The target was a MerR family transcriptional regulator from Bacillales: MHISELSDKTGVSLRSLRYYEEKELLRPDRSANGYRQYAESDIERVRLIQMYFGLGLTVKEIVSFFECAFDDSPKQECLPSAIEVGRKKLDEITRRMEQLQQAKTHLEQSIARWERILRKGDGSRE

The starting binder was an antibody Fv with heavy and light variable domains: VH: EVQLVESGGGLVQPGGSLRLSCAASGFTSDLLRIHWVRQAPGKGLEWVAYILAIVDRIYYADSVKGRFTISADTSKNTAYLQMNSLRAEDTAVYYCARIKGLSSSSGLAYWGQGTLVTVSS VL: DIQMTQSPSSLSASVGDRVTITCRASQSISNSLAWYQQKPGKAPKLLIYSASSLQSGVPSRFSGSRSGTDFTLTISSLQPEDFATYYCQQDKSFRLTFGQGTKVEIK

Structure prediction before any mutation:
């Protein structure tokens, strides 16, 4: 598939896809006409790259993770370090979820209070 | 176009040292990763060492560990193999090679032409 | 280290023949196996990666397969340009290992 179809299917901008290619996180084949050709597996690769950047992983960390343990045939030598990095990121995600839960609870309480104020003001209309 | 070019081979006495270079071109990235593979005359292929410079990931074959040092200068897009305490059995054509992308199972798609190292008295 | 046992060490065949070369891994390596062709005085050329995936630009007469720890390179109809030595190589480890090689000679 062409880069525009990959962008449509993943929701990732053309600029980001070109950045991924520049950083060798994504490497398309070339068609007979010289155009970039992406495989169906590139859809899942792009989504994973986007998720890892969203988690705050650096290019360095993503490269290391992909080289070691991206597919179902991980490199024999690096599973312990991949597990260690994964656990650290899992802890970080857990902390983010707790922060988001606190924000959610605060907003729920605020909206309930604002709705009560609105009803009180509406009922005391002159 | 992607190219790998080895240099630095030559004739050296046992116990001597050589430094091989692998210059990579056609990459726009600083993600230099290189395997060294050697082939003794009339023999098969033998893996020697690997580096992924960005994460300092380095591995050596047991036959060269402690004697050879792999390194990289990402600003020059060049990997090096410092070979010390050379032995006759290190005589070989030395290739640098790399995978196409980041896939763990993509094979060595790019190879240089090789540089000959001869270790003899 | 993971040992790759390749057989046969050499074979002779006629143009048009079906040629089969095998490699056995000393342990499970999943699909982490590549096949290379090497002609005299040249660097190896990647043919097959991930046990069965054909490298770009390689003729479709080359194919790879896996059964457990046994891997097979098949040339469905041998051509004169296929005279070469063939190597298997595991990449389950960063510490790569190659089979001993198979020299294919054209009768």
């Amino acid at each position: 598939m062409h880069i525009s179809e990959l962008s449509d299917k993943t929701g990732v901008s053309l600029r980001s896809l070109r950045y991924y290619e520049e950083k060798e996180l994504l490497r398309p084949d070339r068609s007979a006409n010289g155009y970039r050709q992406y495989a169906e597996s590139d859809i899942e690769r792009v989504r994973l790259i986007q998720m890892y950047f969203g988690l705050g992983l650096t290019v360095k960390e993503i490269v290391s993770f992909f080289e070691c343990a991206f597919d179902d045939s991980p490199k024999q030598e690096c599973l312990p370090s991949a597990i260690e990095v994964g656990r650290k990121k899992l802890d970080e995600i857990t902390r983010r979820m707790e922060q988001l839960q606190q924000a959610k609870t605060h907003l729920e309480q605020s909206i309930a209070r604002w709705e009560r104020i609105l009803r009180k003001g509406d009922g005391s209309r002159e | 176009e992607v190219q790998l070019v080895e240099s630095g081979g030559g004739l050296v006495q046992p116990g001597g040292s050589l430094r091989l270079s692998c210059a990579a071109s056609g990459f726009t990235s600083d993600l230099l990763r290189i395997h060294w593979v050697r082939q003794a005359p009339g023999k098969g292929l033998e893996w020697v060492a690997y580096i992924l410079a960005i994460v300092d990931r380095i591995y050596y074959a047991d036959s060269v560990k402690g004697r050879f040092t792999i390194s990289a200068d990402t600003s020059k897009n060049t990997a090096y193999l410092q070979m010390n305490s050379l032995r006759a059995e290190d005589t070989a054509v030395y290739y640098c090679a790399r995978i196409k992308g980041l896939s763990s199972s993509s094979g060595l798609a790019y190879w240089g032409q090789g540089t000959l190292v001869t270790v003899s008295s | 280290d993971i040992q790759m046992t390749q057989s046969p060490s050499s074979l002779s065949a006629s143009v048009g023949d079906r040629v089969t070369i095998t490699c056995r891994a000393s342990q499970s390596i999943s699909n982490s196996l590549a096949w290379y062709q090497q002609k005299p005085g040249k660097a190896p050329k990647l043919l097959i990666y991930s046990a069965s995936s054909l490298q770009s630009g390689v003729p479709s007469r080359f194919s790879g397969s896996r059964s457990g720890t046994d891997f097979t390179l098949t040339i469905s109809s041998l051509q004169p340009e296929d005279f070469a030595t063939y190597y298997c190589q595991q990449d389950k480890s960063f510490r790569l290992t190659f089979g001993q090689g198979t020299k294919v000679e054209i009768k």

The site comprised a polar stretch from Glu21 to Arg30, a helical face bearing Lys60, Val63, Phe66 and Glu67, and a segment from Asp71 to Cys78. The heavy chain covered the first two regions and shared the third with the light chain. Antibody residues are marked heavy or light and numbered sequentially along each chain; unmarked residues belong to the target. All structures and binding changes came from a model's predictions for each candidate, and none was measured. Each candidate was built on, and compared with, the best design so far, called the baseline.

The first candidate changed heavy Thr28 to Lys, heavy Leu31 to Trp and heavy Arg98 to His. Computed binding stayed about level, and the baseline stood. The tryptophan hydrogen-bonded to the Lys23 backbone and lay against Glu24 and Val63, while the lysine only grazed the target. The histidine gave up a salt bridge to Glu24, so gains and losses may have cancelled.

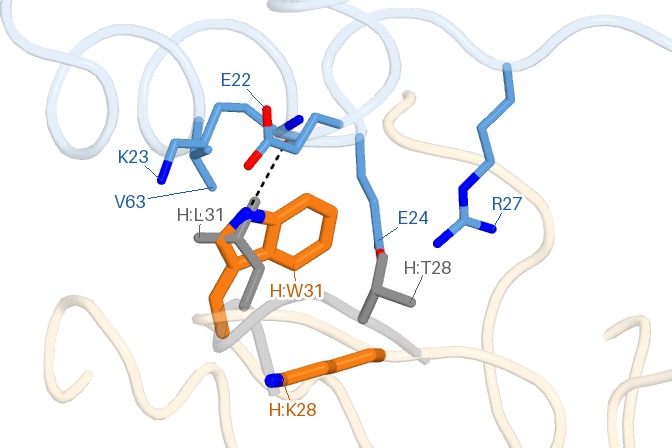
Heavy Leu31 to Trp and heavy Thr28 to Lys near Glu22, Lys23, Glu24 and Val63, with old side chains gray, new ones orange and target residues blue. Each close-up shows one of several predicted models, with close polar atoms joined by dashes; the discussion ignores those that don't recur across predictions.

Changing heavy Leu52 to Asn and light Phe94 to Trp gave a predicted gain and a new baseline. The leucine had scarcely reached Glu67, whereas the asparagine, whose amide can donate to a carboxylate, hydrogen-bonded to it. The tryptophan kept the old ring's contacts with Glu67, Lys75 and Glu77 but lost Cys68 and Cys78. The new hydrogen bond was a plausible cause, though neither substitution was tested alone.

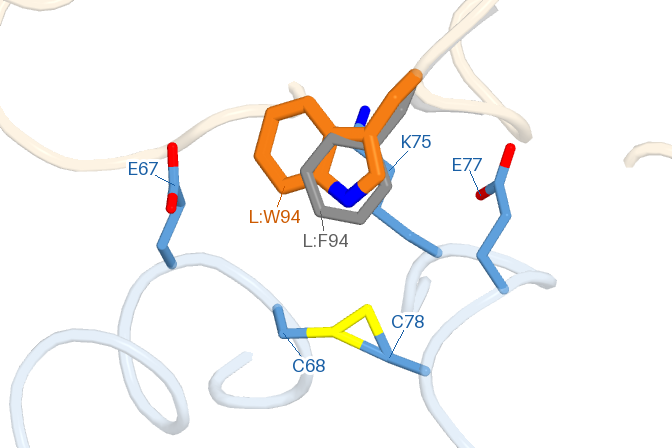
Light Phe94 to Trp beside Glu67, Lys75 and Glu77.

With heavy Ile54 to Leu, heavy Gly101 to Tyr and light Leu96 to Tyr, computed binding went up, and all three were kept. Heavy Leu54 traded Glu24 for Lys60 while staying against Val63. Heavy Tyr101 rested on Arg27, offering the arginine a broad surface that glycine lacked. Light Tyr96 merely brushed Lys75.

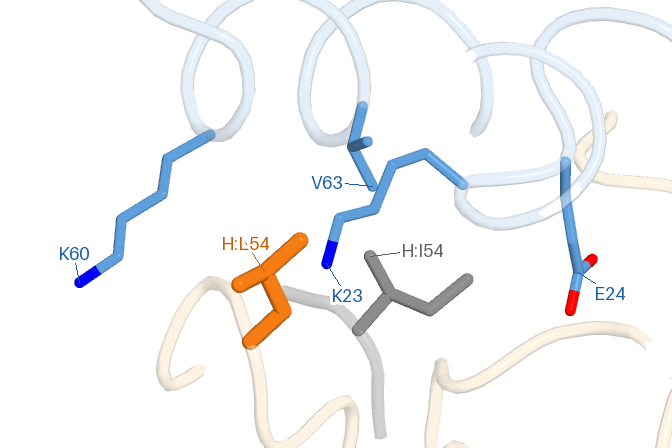
Heavy Ile54 to Leu among Glu24, Lys60 and Val63.

Heavy Tyr50 to Ser, paired with heavy Arg98 to Phe, brought a large predicted loss and was discarded. The short serine lost the tyrosine's hydrogen bond to Glu67, and the phenylalanine leaned on Arg27 in place of a salt bridge to Glu24. Both glutamates thus lost a polar partner, which probably mattered more than the new ring contact.

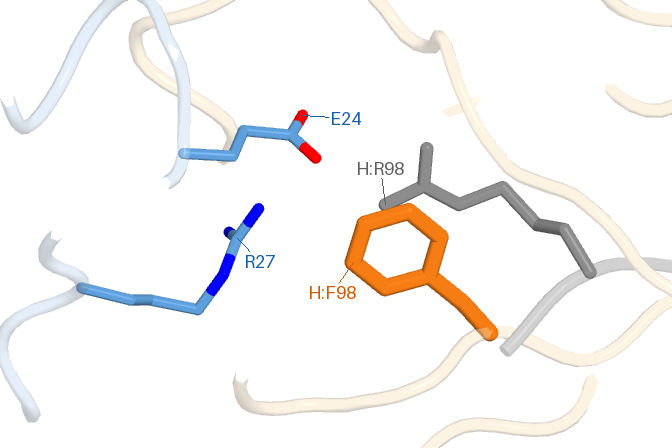
Heavy Arg98 to Phe near Glu24 and Arg27.

The next candidate combined heavy Ser29 to Glu with heavy Leu102 to Gly. Computed binding went down, leaving the baseline in place. The serine had hydrogen-bonded to Glu24 and the Glu22 backbone; its replacement put a negative charge beside Glu24. Glycine removed a side chain that had nestled among Glu24, Val63, Phe66 and Glu67. Repulsion, lost packing or both could account for the decline.

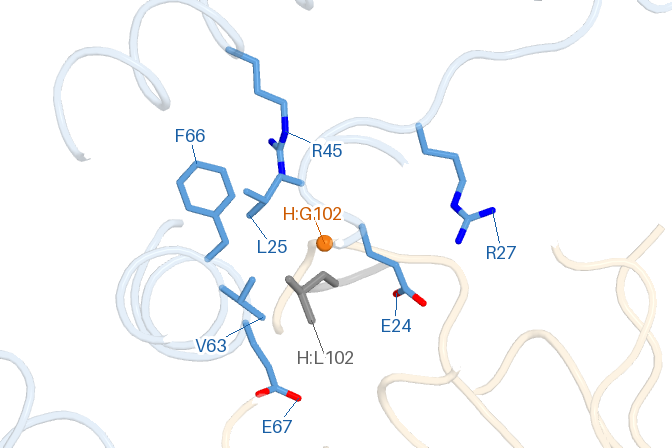
Heavy Leu102 to Gly facing Glu24, Val63, Phe66 and Glu67.

Substituting heavy Arg33 to Gly and heavy Tyr50 to Thr sent computed binding sharply down, and neither was retained. The arginine's salt bridge to Glu24 and the tyrosine's hydrogen bond to Glu67 both disappeared. Neither replacement held a steady contact, presumably for lack of reach.

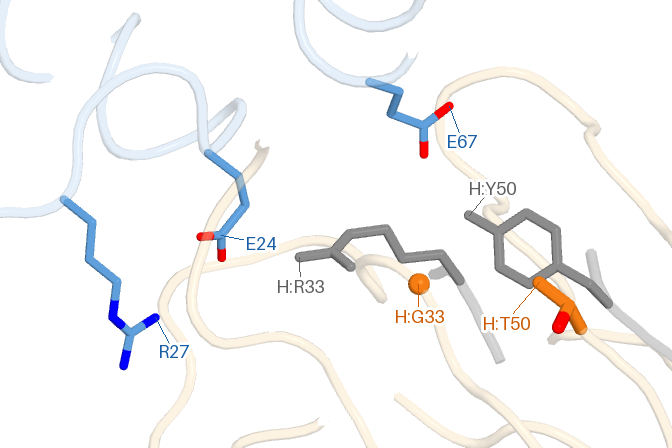
Heavy Arg33 to Gly and heavy Tyr50 to Thr with Glu24, Arg27 and Glu67.

Heavy Tyr101 to Phe, heavy Ser105 to Asp and light Lys92 to Arg together left predicted binding essentially unchanged and were not adopted. The phenylalanine spread across Glu24, Leu26 and Arg27, and the aspartate formed a salt bridge with Arg27. Light Arg92 preserved the lysine's hydrogen bonds to the Pro74 and Gln76 backbone. However, heavy Ser104 lost its bonds to Ser73 and Lys75, perhaps offsetting the additions.

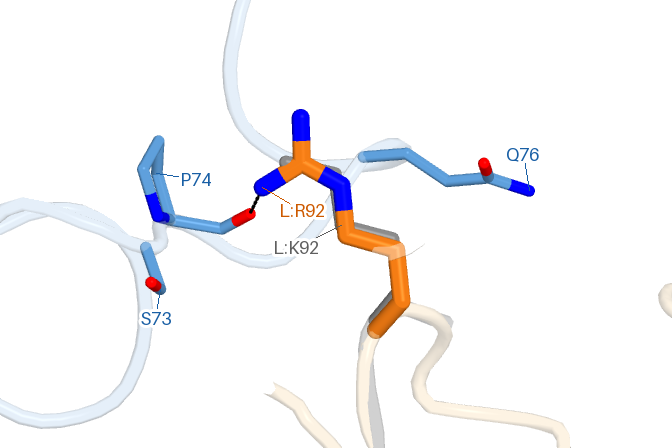
Light Lys92 to Arg alongside Ser73, Pro74 and Gln76.

Another candidate carried heavy Leu31 to Ile and light Ser93 to Asp. Computed binding held roughly steady, so the baseline remained. Isoleucine met Lys23, Glu24 and Val63 as leucine had. The aspartate lost the serine's hydrogen bond to Glu77, and nearby light-chain bonds to Pro74 and Gln76 also went. The contacts did not readily explain why this cost so little.

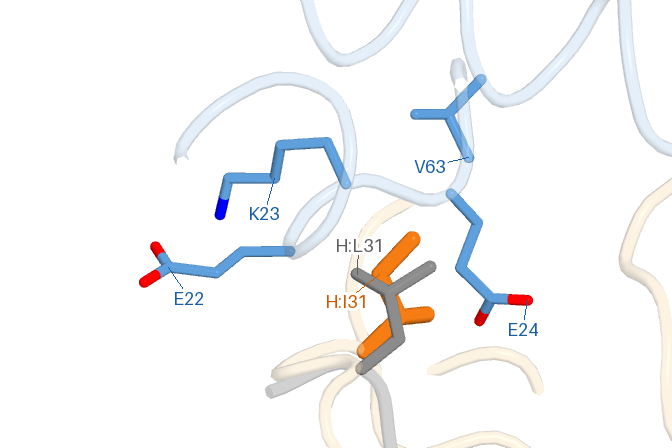
Heavy Leu31 to Ile near Lys23, Glu24 and Val63.

Heavy Leu31 to Phe with heavy Ile99 to Gln produced a predicted gain and became the baseline. The phenylalanine also met Lys23, Glu24 and Val63, perhaps covering them more fully with its ring. Neither residue at heavy position 99 made steady contact, but heavy Leu102 gained a backbone hydrogen bond to Arg27, so an indirect effect on that loop was also possible.

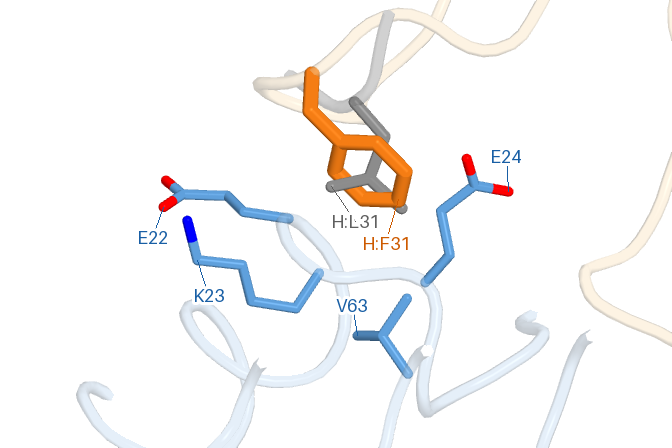
Heavy Leu31 to Phe beside Lys23, Glu24 and Val63.

Changing heavy Tyr50 to Ala and light Ser93 to Thr caused a large predicted loss, and the candidate was dropped. In the baseline these residues had hydrogen-bonded to Glu67 and Glu77, respectively. The new complex could not be modelled reliably, so its contacts offered no explanation, although the outcome matched earlier candidates lacking heavy Tyr50.

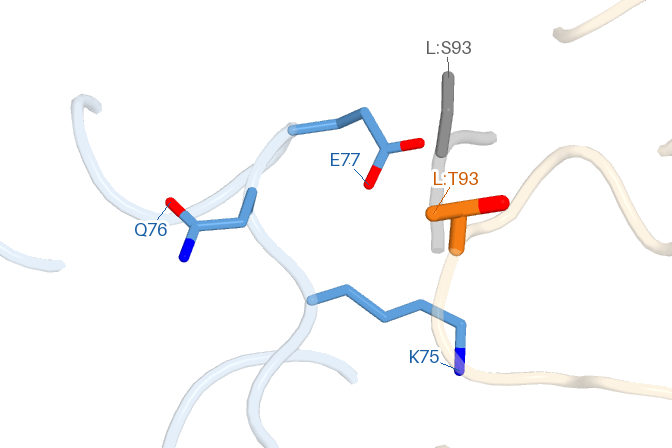
Light Ser93 to Thr with Lys75, Gln76 and Glu77.

After heavy Phe31 to His and heavy Asn52 to Tyr, computed binding went down, and the baseline stood. Histidine bonded to the Glu22 backbone but gave up packing against Lys23 and Val63. Tyrosine lay against Val63 and Glu67 without the asparagine's hydrogen bond. The pair seemed to put polarity where a nonpolar ring fitted, and bulk where a small donor served.

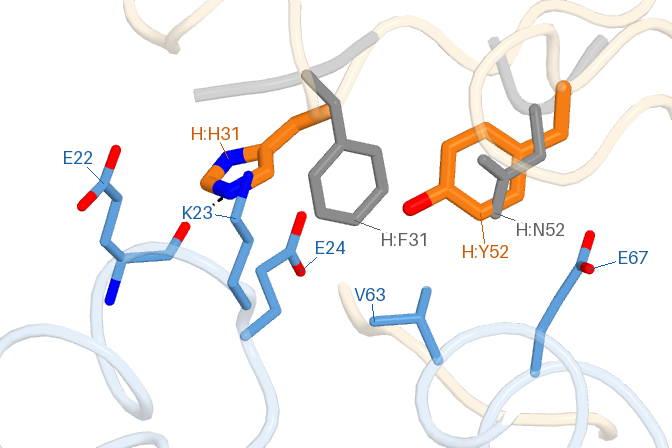
Heavy Phe31 to His and heavy Asn52 to Tyr among Glu22, Glu24, Val63 and Glu67.

Heavy Leu102 to Phe was then combined with light Ser93 to Asp. The predicted loss was large, and neither was kept. The ring retained the leucine's packing partners, though its backbone bond moved from Arg27 to Arg45. The aspartate replaced a hydrogen bond to Glu77 with a nearby like charge. Since that aspartate had been tolerated earlier, repulsion alone was an incomplete explanation; the larger ring or the changed background may have contributed.

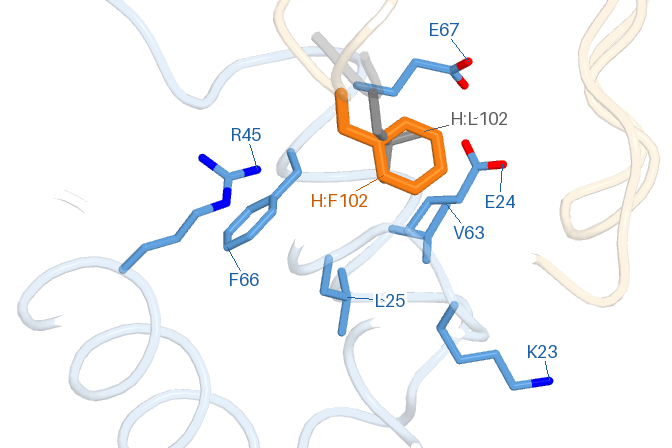
Heavy Leu102 to Phe facing Glu24, Arg45, Val63, Phe66 and Glu67.

With heavy Arg33 to Asn and light Ser93 to Asp, computed binding went steeply down, and the pair was set aside. The neutral, shorter asparagine lost the salt bridge to Glu24, while the aspartate let go of Gln76 and Glu77. As with glycine at heavy position 33, heavy Ser29 also lost its bond to Glu24, suggesting that the arginine helped organize this region.

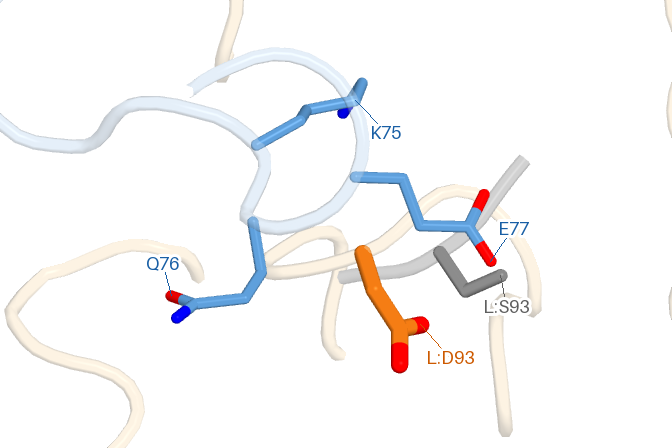
Light Ser93 to Asp near Lys75, Gln76 and Glu77.

A candidate bearing heavy Phe31 to Met and light Trp94 to Tyr showed a predicted loss and was not carried forward. Methionine kept the same neighbors, and tyrosine exchanged Cys68 for Cys78. Such similar contacts explained little, though elsewhere heavy Leu54 parted from Lys60 and heavy Leu102 lost its backbone bond to Arg27.

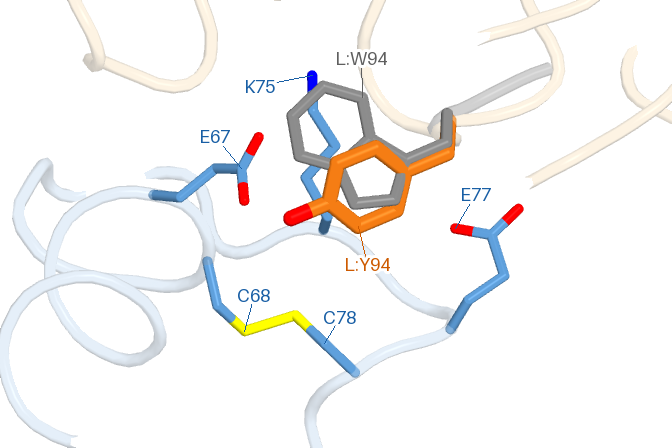
Light Trp94 to Tyr among Glu67, Cys68, Lys75, Glu77 and Cys78.

Heavy Ser29 to Tyr, heavy Asn52 to Val and heavy Arg98 to Asn together gave a large predicted loss, leaving the baseline unchanged. The serine's hydrogen bond and the arginine's salt bridge to Glu24 vanished, as did the bond from heavy Asn52 to Glu67. The replacements only skimmed the target, so the loss probably reflected poorer pairing of both glutamates.

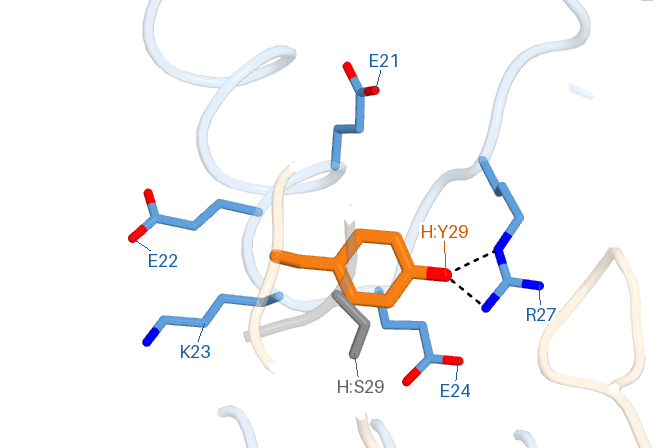
Heavy Ser29 to Tyr near Glu22, Glu24 and Arg27.

The best design overall carried heavy Phe31, Asn52, Leu54, Gln99 and Tyr101, together with light Trp94 and Tyr96. It had a confidently modelled interface and a large predicted gain over the start.

Its sequence was: VH: EVQLVESGGGLVQPGGSLRLSCAASGFTSDFLRIHWVRQAPGKGLEWVAYINALVDRIYYADSVKGRFTISADTSKNTAYLQMNSLRAEDTAVYYCARQKYLSSSSGLAYWGQGTLVTVSS VL: DIQMTQSPSSLSASVGDRVTITCRASQSISNSLAWYQQKPGKAPKLLIYSASSLQSGVPSRFSGSRSGTDFTLTISSLQPEDFATYYCQQDKSWRYTFGQGTKVEIK

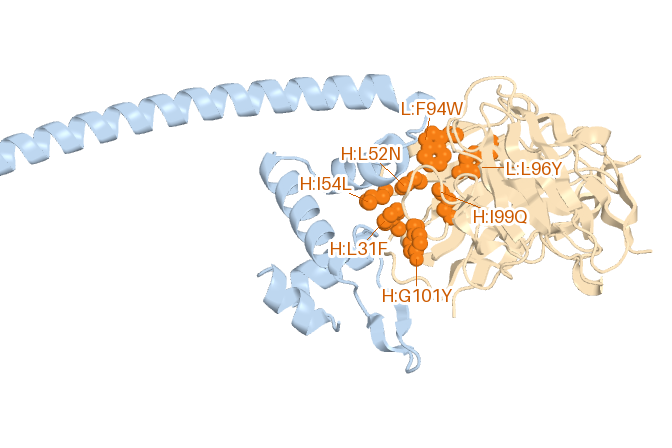
The final complex, with the target pale blue, the binder pale orange and side chains that differ from the start as orange spheres.

The predictions favored a binder that supplied positive charges and hydrogen-bond donors to Glu24 and Glu67. Heavy Ser29, Arg33 and Arg98 served the first, and heavy Tyr50, Asn52 and Arg57 served the second. Between them, the preferred design covered Val63 with an aromatic ring at heavy position 31 and leucines at heavy positions 54 and 102. It also set a ring at heavy position 101 against Arg27, with light Ser93 and Trp94 holding the segment around Glu77.

Because substitutions always came in groups, preferences at single positions remained inferences. The clearest warning was against shortening heavy Tyr50 or heavy Arg33, since every such candidate showed a large predicted loss. Replacing heavy Arg98 or placing aspartate at light position 93 was tolerated once each but otherwise accompanied large predicted losses. The predictions also favored keeping heavy Leu102 over glycine or phenylalanine, retaining a small polar donor at heavy position 52, and avoiding added negative charge beside Glu24.